# Nanobody design review: Hyperthermus butylicus elongation factor 1-beta

The target is elongation factor 1-beta from Hyperthermus butylicus.

Target sequence: MARVLVVTTVYPSSPEINLDELVEKIKSKLPSDYEITRYDKVPIAFGLNALKLYVIIPEESEGGTSKLEEILQSVEGVEEIEVEAVHRISEY

Starting nanobody, numbered sequentially along the chain: QLQLVESGGGLVQAGGSMRLSCAASGSIIGYAFGWHRQAPGKQRELVAAIFRRLTKYDDSVKGRFTISRDNTKNTVYLQMNSLKVEDTAVYYCARAYAITADTIYWGQGTQVTVSS

Here is the predicted structure of the unmutated complex.
């Protein structure tokens, strides 16, 4: 089963949001076949921060990343998201 | 050559309002902007910042100041309400690349004086 790595930047709705907690909220809404393998807290200038997510999803998803994007937008504390990259990966 | 031109400063009575403008000579899309201020004898401090729709405020101005931007006019604003004497300072607009800021461009500053 082929998988896809999606690299997504998530912009929080407030700088006071704890990004580690935001990741946990996101995890709770993801389907079981979606997996966050890594995340980074990315500094933006002037003390603003964003969240960079590395998410593995099934390749057969129609619409590509649309379901992931919809789920991310639905999470409280997410203002905006931006898909940076999509990489096909081989299964084991 | 990037230019940032602040305007809108001046004298205002305590409790009053004032709007500062920072006009950029080019597109502001993809950049983060900050308003900083420096009172006499004090260090320059961040007052507010904006990138896309994400905003941040110093605790001393939360609820009183609002940063915003107009991409069509390449302008960033600072709306200042309920002004206090301690808000008296030179206010500077600053721009940086988002994510990997390597150069901060500063405006010339505009004086805001709040009288009691």
């Amino acid at each position: 089963m082929a998988r896809v790595l999606v690299v997504t930047t998530v912009y929080p709705s407030s700088p006071e949001i704890n990004l580690d907690e935001l990741v946990e909220k996101i995890k709770s809404k993801l389907p079981s076949d979606y997996e966050i393998t890594r995340y980074d807290k990315v500094p933006i200038a002037f003390g603003l921060n964003a969240l960079k997510l590395y998410v593995i999803i099934p390749e057969e998803s129609e619409g590509g990343t649309s379901k992931l994007e919809e789920i991310l937008q639905s999470v409280e504390g997410v203002e905006e998201i931006e898909v940076e990259a999509v990489h096909r990966i081989s299964e084991y | 050559q990037l230019q940032l031109v602040e305007s809108g400063g001046g004298l205002v009575q305590a409790g009053g309002s004032m709007r500062l403008s920072c006009a950029a000579s080019g597109s502001i899309i993809g950049y983060a902007f900050g308003w900083h201020r420096q009172a006499p004898g004090k260090q320059r401090e961040l007052v507010a910042a904006i990138f896309r729709r994400l905003t941040k405020y110093d605790d001393s101005v939360k609820g009183r100041f609002t940063i915003s931007r107009d991409n069509t006019k390449n302008t960033v604003y600072l709306q200042m309400n309920s002004l206090k004497v301690e808000d008296t300072a030179v206010y500077y607009c600053a721009r940086a690349y988002a994510i990997t800021a390597d150069t901060i461009y500063w405006g010339q500053g505009t004086q805001v004086t709040v009288s009691s």

All structures and binding changes described here are computational predictions, not measurements.

1. Ile99Gly, in the binder's CDR3, raises predicted affinity. The isoleucine rests against target Val42, while the glycine gives up that contact and forms a backbone-to-backbone hydrogen bond with target Ile44, in the same strand. Removing a bulky, beta-branched side chain may let the loop settle where its main chain can pair with this strand. The swap enters the parent sequence, the best design so far, on which each new trial is built.

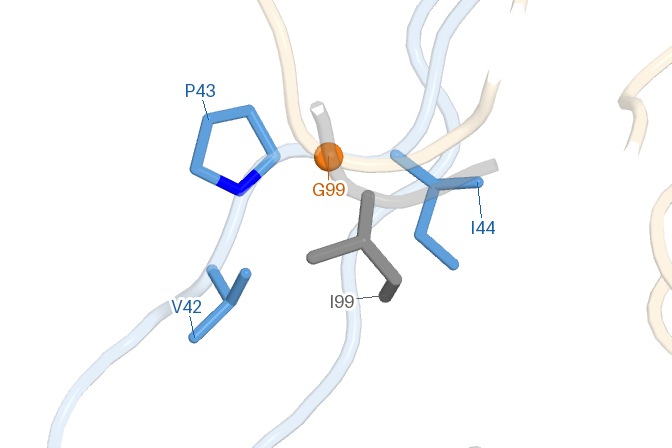
Ile99Gly beside target Val42, Pro43 and Ile44, with the old side chain in gray, the new residue in orange and target residues in blue. These views use one predicted model apiece and draw its polar contacts as dashes; only those that persist from model to model count as bonds in the text.

2. With Ala98Pro, next door in CDR3, computed binding goes up slightly. Alanine only grazes target Ile44, whereas the proline ring sits against it. The small gain could come from this nonpolar contact or from proline stiffening the loop. Pro98 is carried forward.

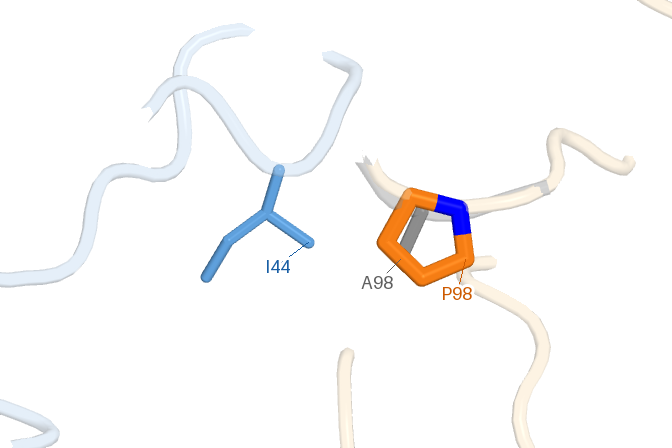
Ala98Pro shown with target Ile44.

3. Phe33Tyr, in CDR1, leaves predicted affinity about the same. Either ring makes only glancing contact with target Phe46, so the added hydroxyl seems to have little to offer. Elsewhere, binder Lys56 gains contact with target Leu48 and binder Pro98 loses contact with target Ile44. The parent sequence keeps Phe33.

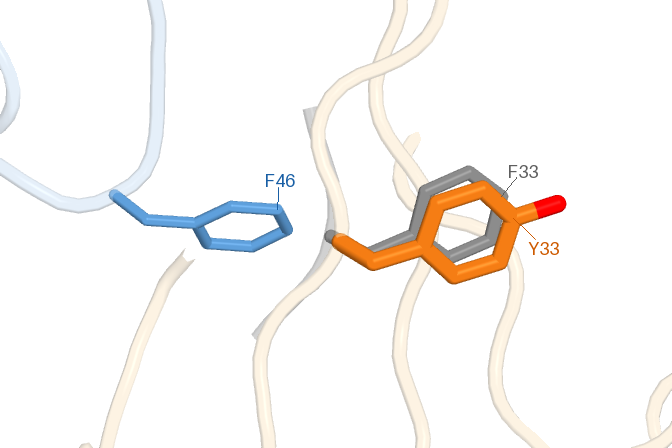
Phe33Tyr shown with target Phe46.

4. After Ile104Pro, in CDR3, the modelled interaction is essentially unchanged. Both residues lie against target Phe46, suggesting that either nonpolar side chain can serve here. A new salt bridge between binder Arg53 and target Glu80 brings no evident net benefit, and the swap is not kept.

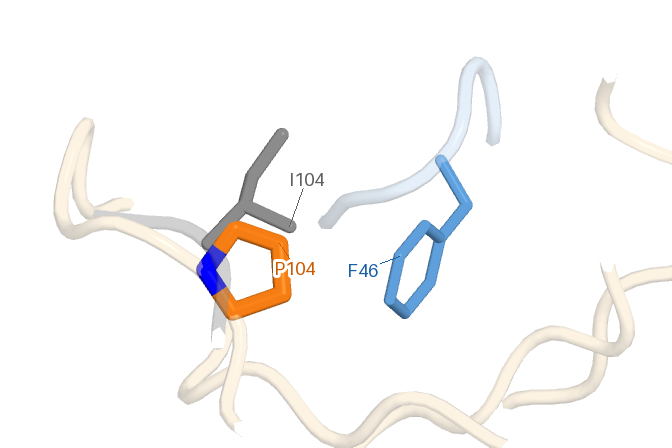
Ile104Pro beside target Phe46.

5. Lys56Leu, in CDR2, makes no appreciable difference to computed binding. In this parent sequence the lysine contacts target Pro15, and leucine keeps that contact while also reaching target Gly47 and Leu48. A hydrophobic side chain looks suited to this patch, but the wider contact earns no predicted gain. Lys56 stays.

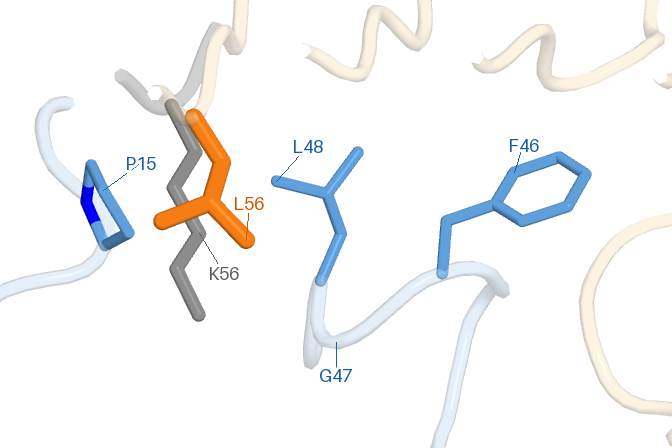
Lys56Leu with target Pro15, Phe46, Gly47 and Leu48.

6. Gly99Phe, in CDR3, makes the modelled interaction stronger. The backbone hydrogen bond to target Ile44 survives, and the new ring nestles among target Tyr11, Val42, Pro43, Ile44 and Ala50. Covering this largely hydrophobic strand surface while retaining the main-chain pairing probably explains the gain, even though binder Pro98 loses its contact with Ile44. Phe99 joins Pro98 in the parent sequence.

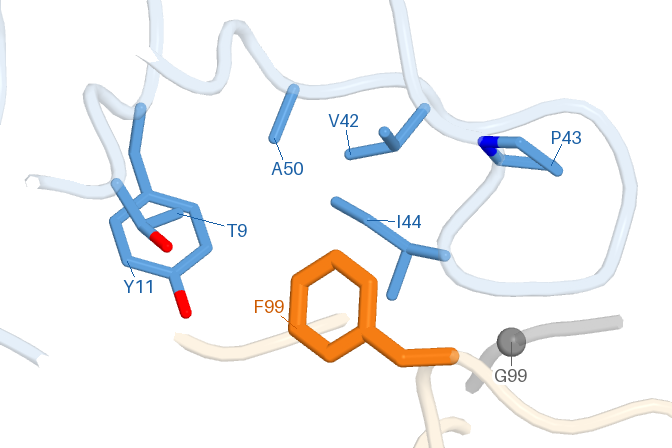
Gly99Phe with target Thr9, Tyr11, Val42, Pro43, Ile44 and Ala50.

7. Ala32Ile, in CDR1, lowers predicted affinity. Alanine touches target Phe46, and the larger isoleucine also reaches target Ile44, Ala45 and Leu48. Binder Lys56 picks up Leu48, but binder Ala49 loses it, binder Arg52 no longer lies against target Glu80, and binder Arg53 loses its salt bridge to target Glu79. The extra bulk may crowd a snug site and displace CDR2. Ala32 is retained.

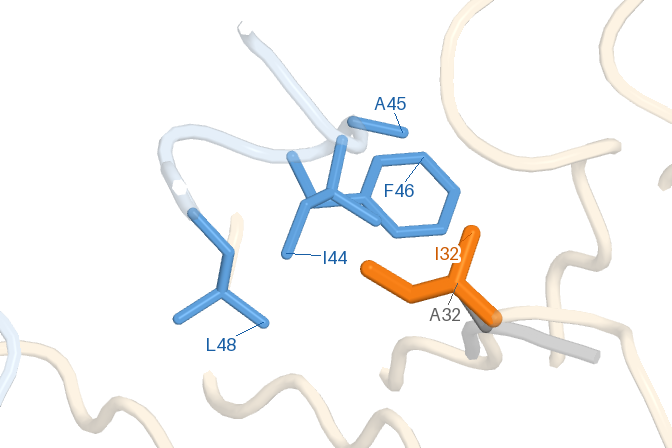
Ala32Ile with target Ile44, Ala45, Phe46 and Leu48.

8. Lys56Leu, now tried in the parent sequence carrying Phe99, leaves computed binding about level. Here the lysine touches target Gly47 and hydrogen-bonds to its backbone, and leucine trades that bond for contact across target Pro15, Gly47 and Leu48. Binder Arg52, Arg53 and Phe99 lose their packing against target Glu80, Glu79 and Pro43, respectively. Gains and losses may cancel, and the swap is set aside.

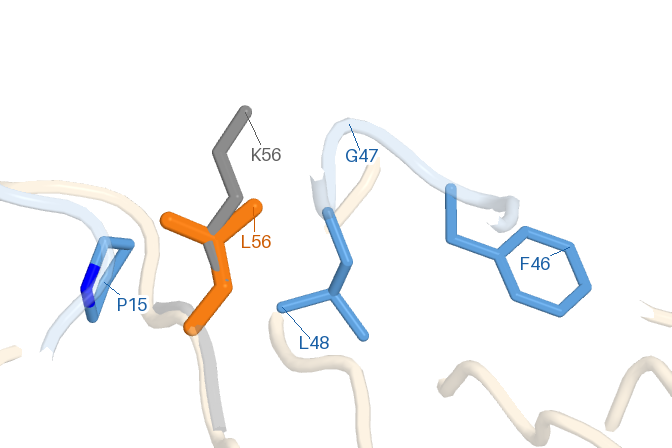
Lys56Leu beside target Pro15, Phe46, Gly47 and Leu48.

9. With Thr55Phe, in CDR2, predicted affinity hardly moves. Threonine and phenylalanine alike only brush target Pro15 and Leu48, so the ring apparently finds no surface to cover. Packing is lost between binder Arg52 and target Glu80, and between binder Leu54 and target Pro12. Thr55 remains.

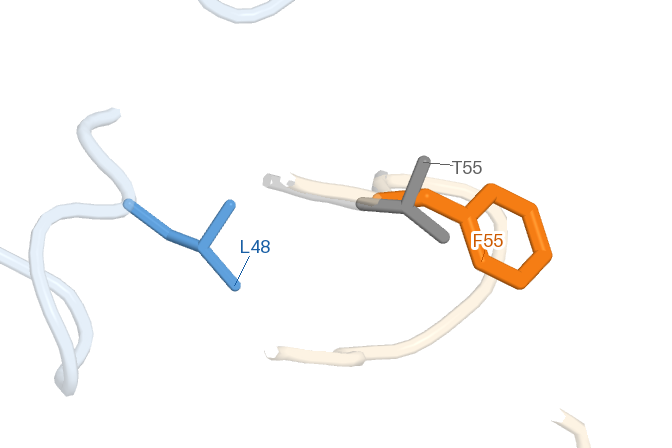
Thr55Phe shown with target Leu48.

10. Ala94Glu, at the base of CDR3, weakens the modelled interaction. Both residues contact target Phe46, but glutamate brings a negative charge to a largely nonpolar site, where shedding its water is likely to be costly. Binder Arg52, Arg53 and Leu54 also lose packing against target Glu80, Glu79 and Pro12, respectively, so size may matter as well as charge. The parent sequence keeps Ala94.

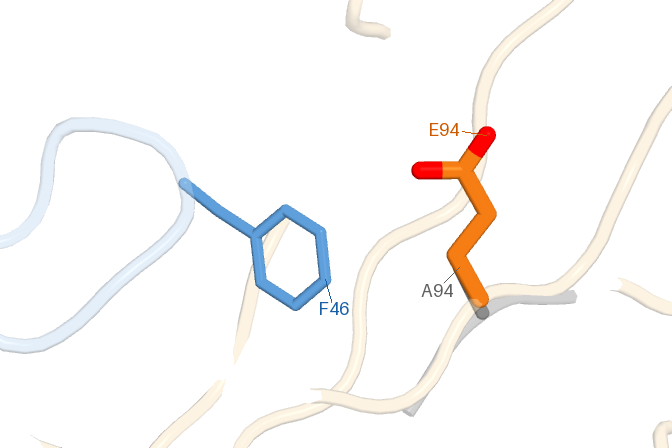
Ala94Glu beside target Phe46.

11. With Phe99Pro, in CDR3, computed binding goes down sharply. Proline holds no stable contact with the target: the aromatic ring's contacts disappear, as does the backbone hydrogen bond to target Ile44. Proline has no amide hydrogen and restricts the main chain, either of which could prevent that pairing. Glycine also lacks the aromatic ring but does make the bond, which suggests that proline sacrifices both useful features. Binder Pro98 regains contact with Ile44, while binder Arg52 loses packing against target Glu80. Phe99 stays.

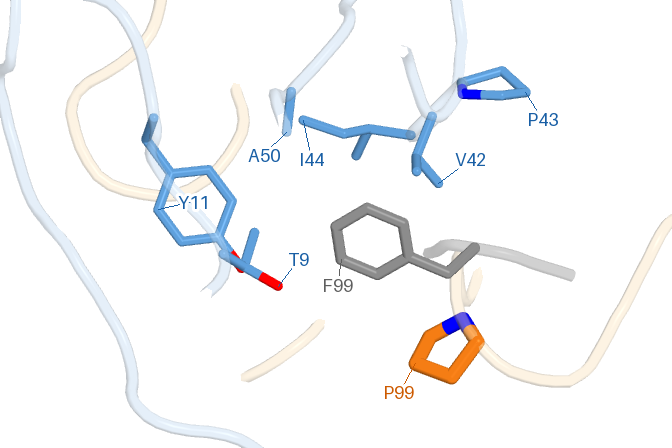
Phe99Pro with target Thr9, Tyr11, Val42, Pro43, Ile44 and Ala50.

12. Arg52Met, in CDR2, gives lower predicted affinity. Methionine preserves the arginine's packing against target Tyr11 and Glu80 but cannot form its salt bridges to target Glu80 and Glu82. Binder Arg53 gains a salt bridge to Glu80 and loses packing against target Glu79, which does not make up the difference. Positive charge at position 52 therefore appears to matter beside this acidic strand, and Arg52 is retained.

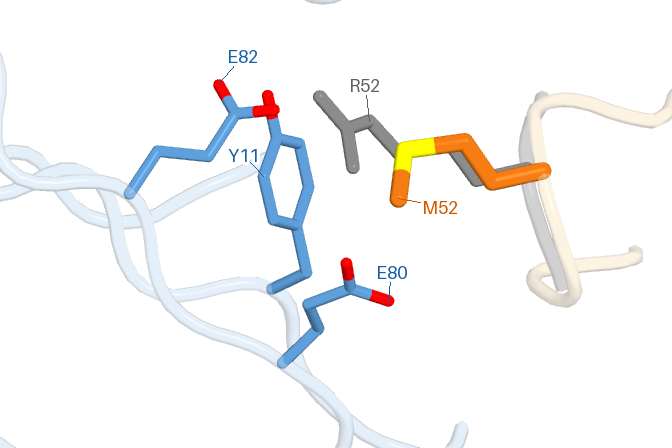
Arg52Met with target Tyr11, Glu80 and Glu82.

13. Phe33Tyr, repeated in CDR1 with Phe99 present, leaves the modelled interaction about as strong as before. Both rings again merely skim target Phe46. Binder Arg52, Leu54 and Phe99 lose packing against target Glu80, Pro12 and Pro43, respectively. Such losses recur in neutral trials, so they are weak explanations for a drop elsewhere. The swap is not adopted.

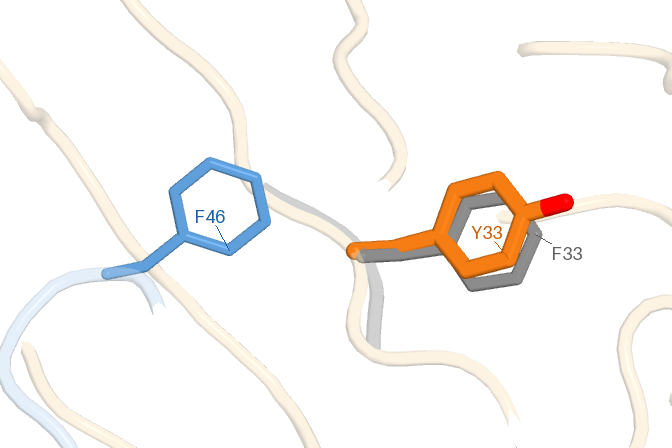
Phe33Tyr beside target Phe46.

14. Tyr97Val, in CDR3, has little effect on computed binding. Neither side chain makes more than marginal contact with target Ile44, which suggests that the tyrosine ring contributes little to the interface. Binder Arg52 and Phe99 lose packing against target Glu80 and Pro43, respectively, at no clear cost. The parent sequence is unchanged.

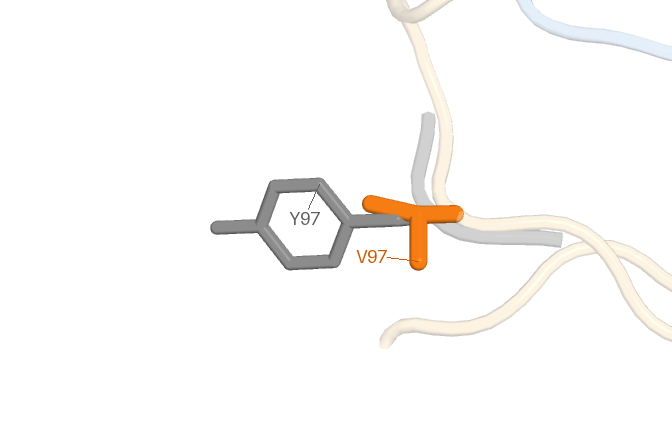
Tyr97Val, with no target residue near enough to be drawn.

The best design overall comes from trial 6 and differs from the start by Ala98Pro and Ile99Phe. Its predicted affinity is far higher than that of the starting nanobody, though its interface is modelled with only moderate confidence.

Final sequence: QLQLVESGGGLVQAGGSMRLSCAASGSIIGYAFGWHRQAPGKQRELVAAIFRRLTKYDDSVKGRFTISRDNTKNTVYLQMNSLKVEDTAVYYCARAYPFTADTIYWGQGTQVTVSS

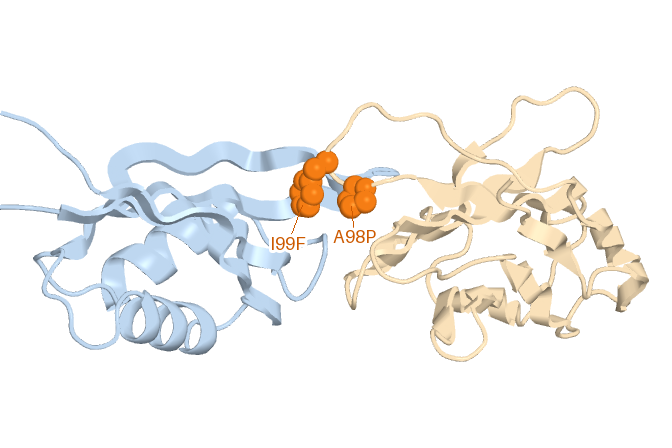
The whole final complex, with the target in pale blue, the binder in pale orange and the side chains that differ from the start as orange spheres.

The predictions favor a binder that meets the target's Val42 to Ile44 strand with both main chain and side chain. Of the residues tried at binder position 99, phenylalanine does this best, hydrogen-bonding through its backbone while its ring covers the patch around target Tyr11. Proline is best avoided there. At position 98 it helps slightly, although that benefit was seen only alongside Gly99.

Target Phe46 is surrounded by binder Ala32, His36, Leu46, Ala49, Ala94, Ala96 and Ile104. The predictions favor keeping positions 32 and 94 small and nonpolar, avoiding isoleucine at the former and glutamate at the latter. They also favor a positive side chain at binder position 52, facing target Glu80 and Glu82. Binder Phe51 and Leu54 add nonpolar contact, and binder Arg53 and Lys62 form salt bridges with target Glu79 and Glu16, but these positions were not varied. The swaps tried at binder positions 33, 55, 56, 97 and 104 are tolerated without predicted gain, so the priorities are Phe99 with its backbone bond, the charge of Arg52 and room for target Phe46.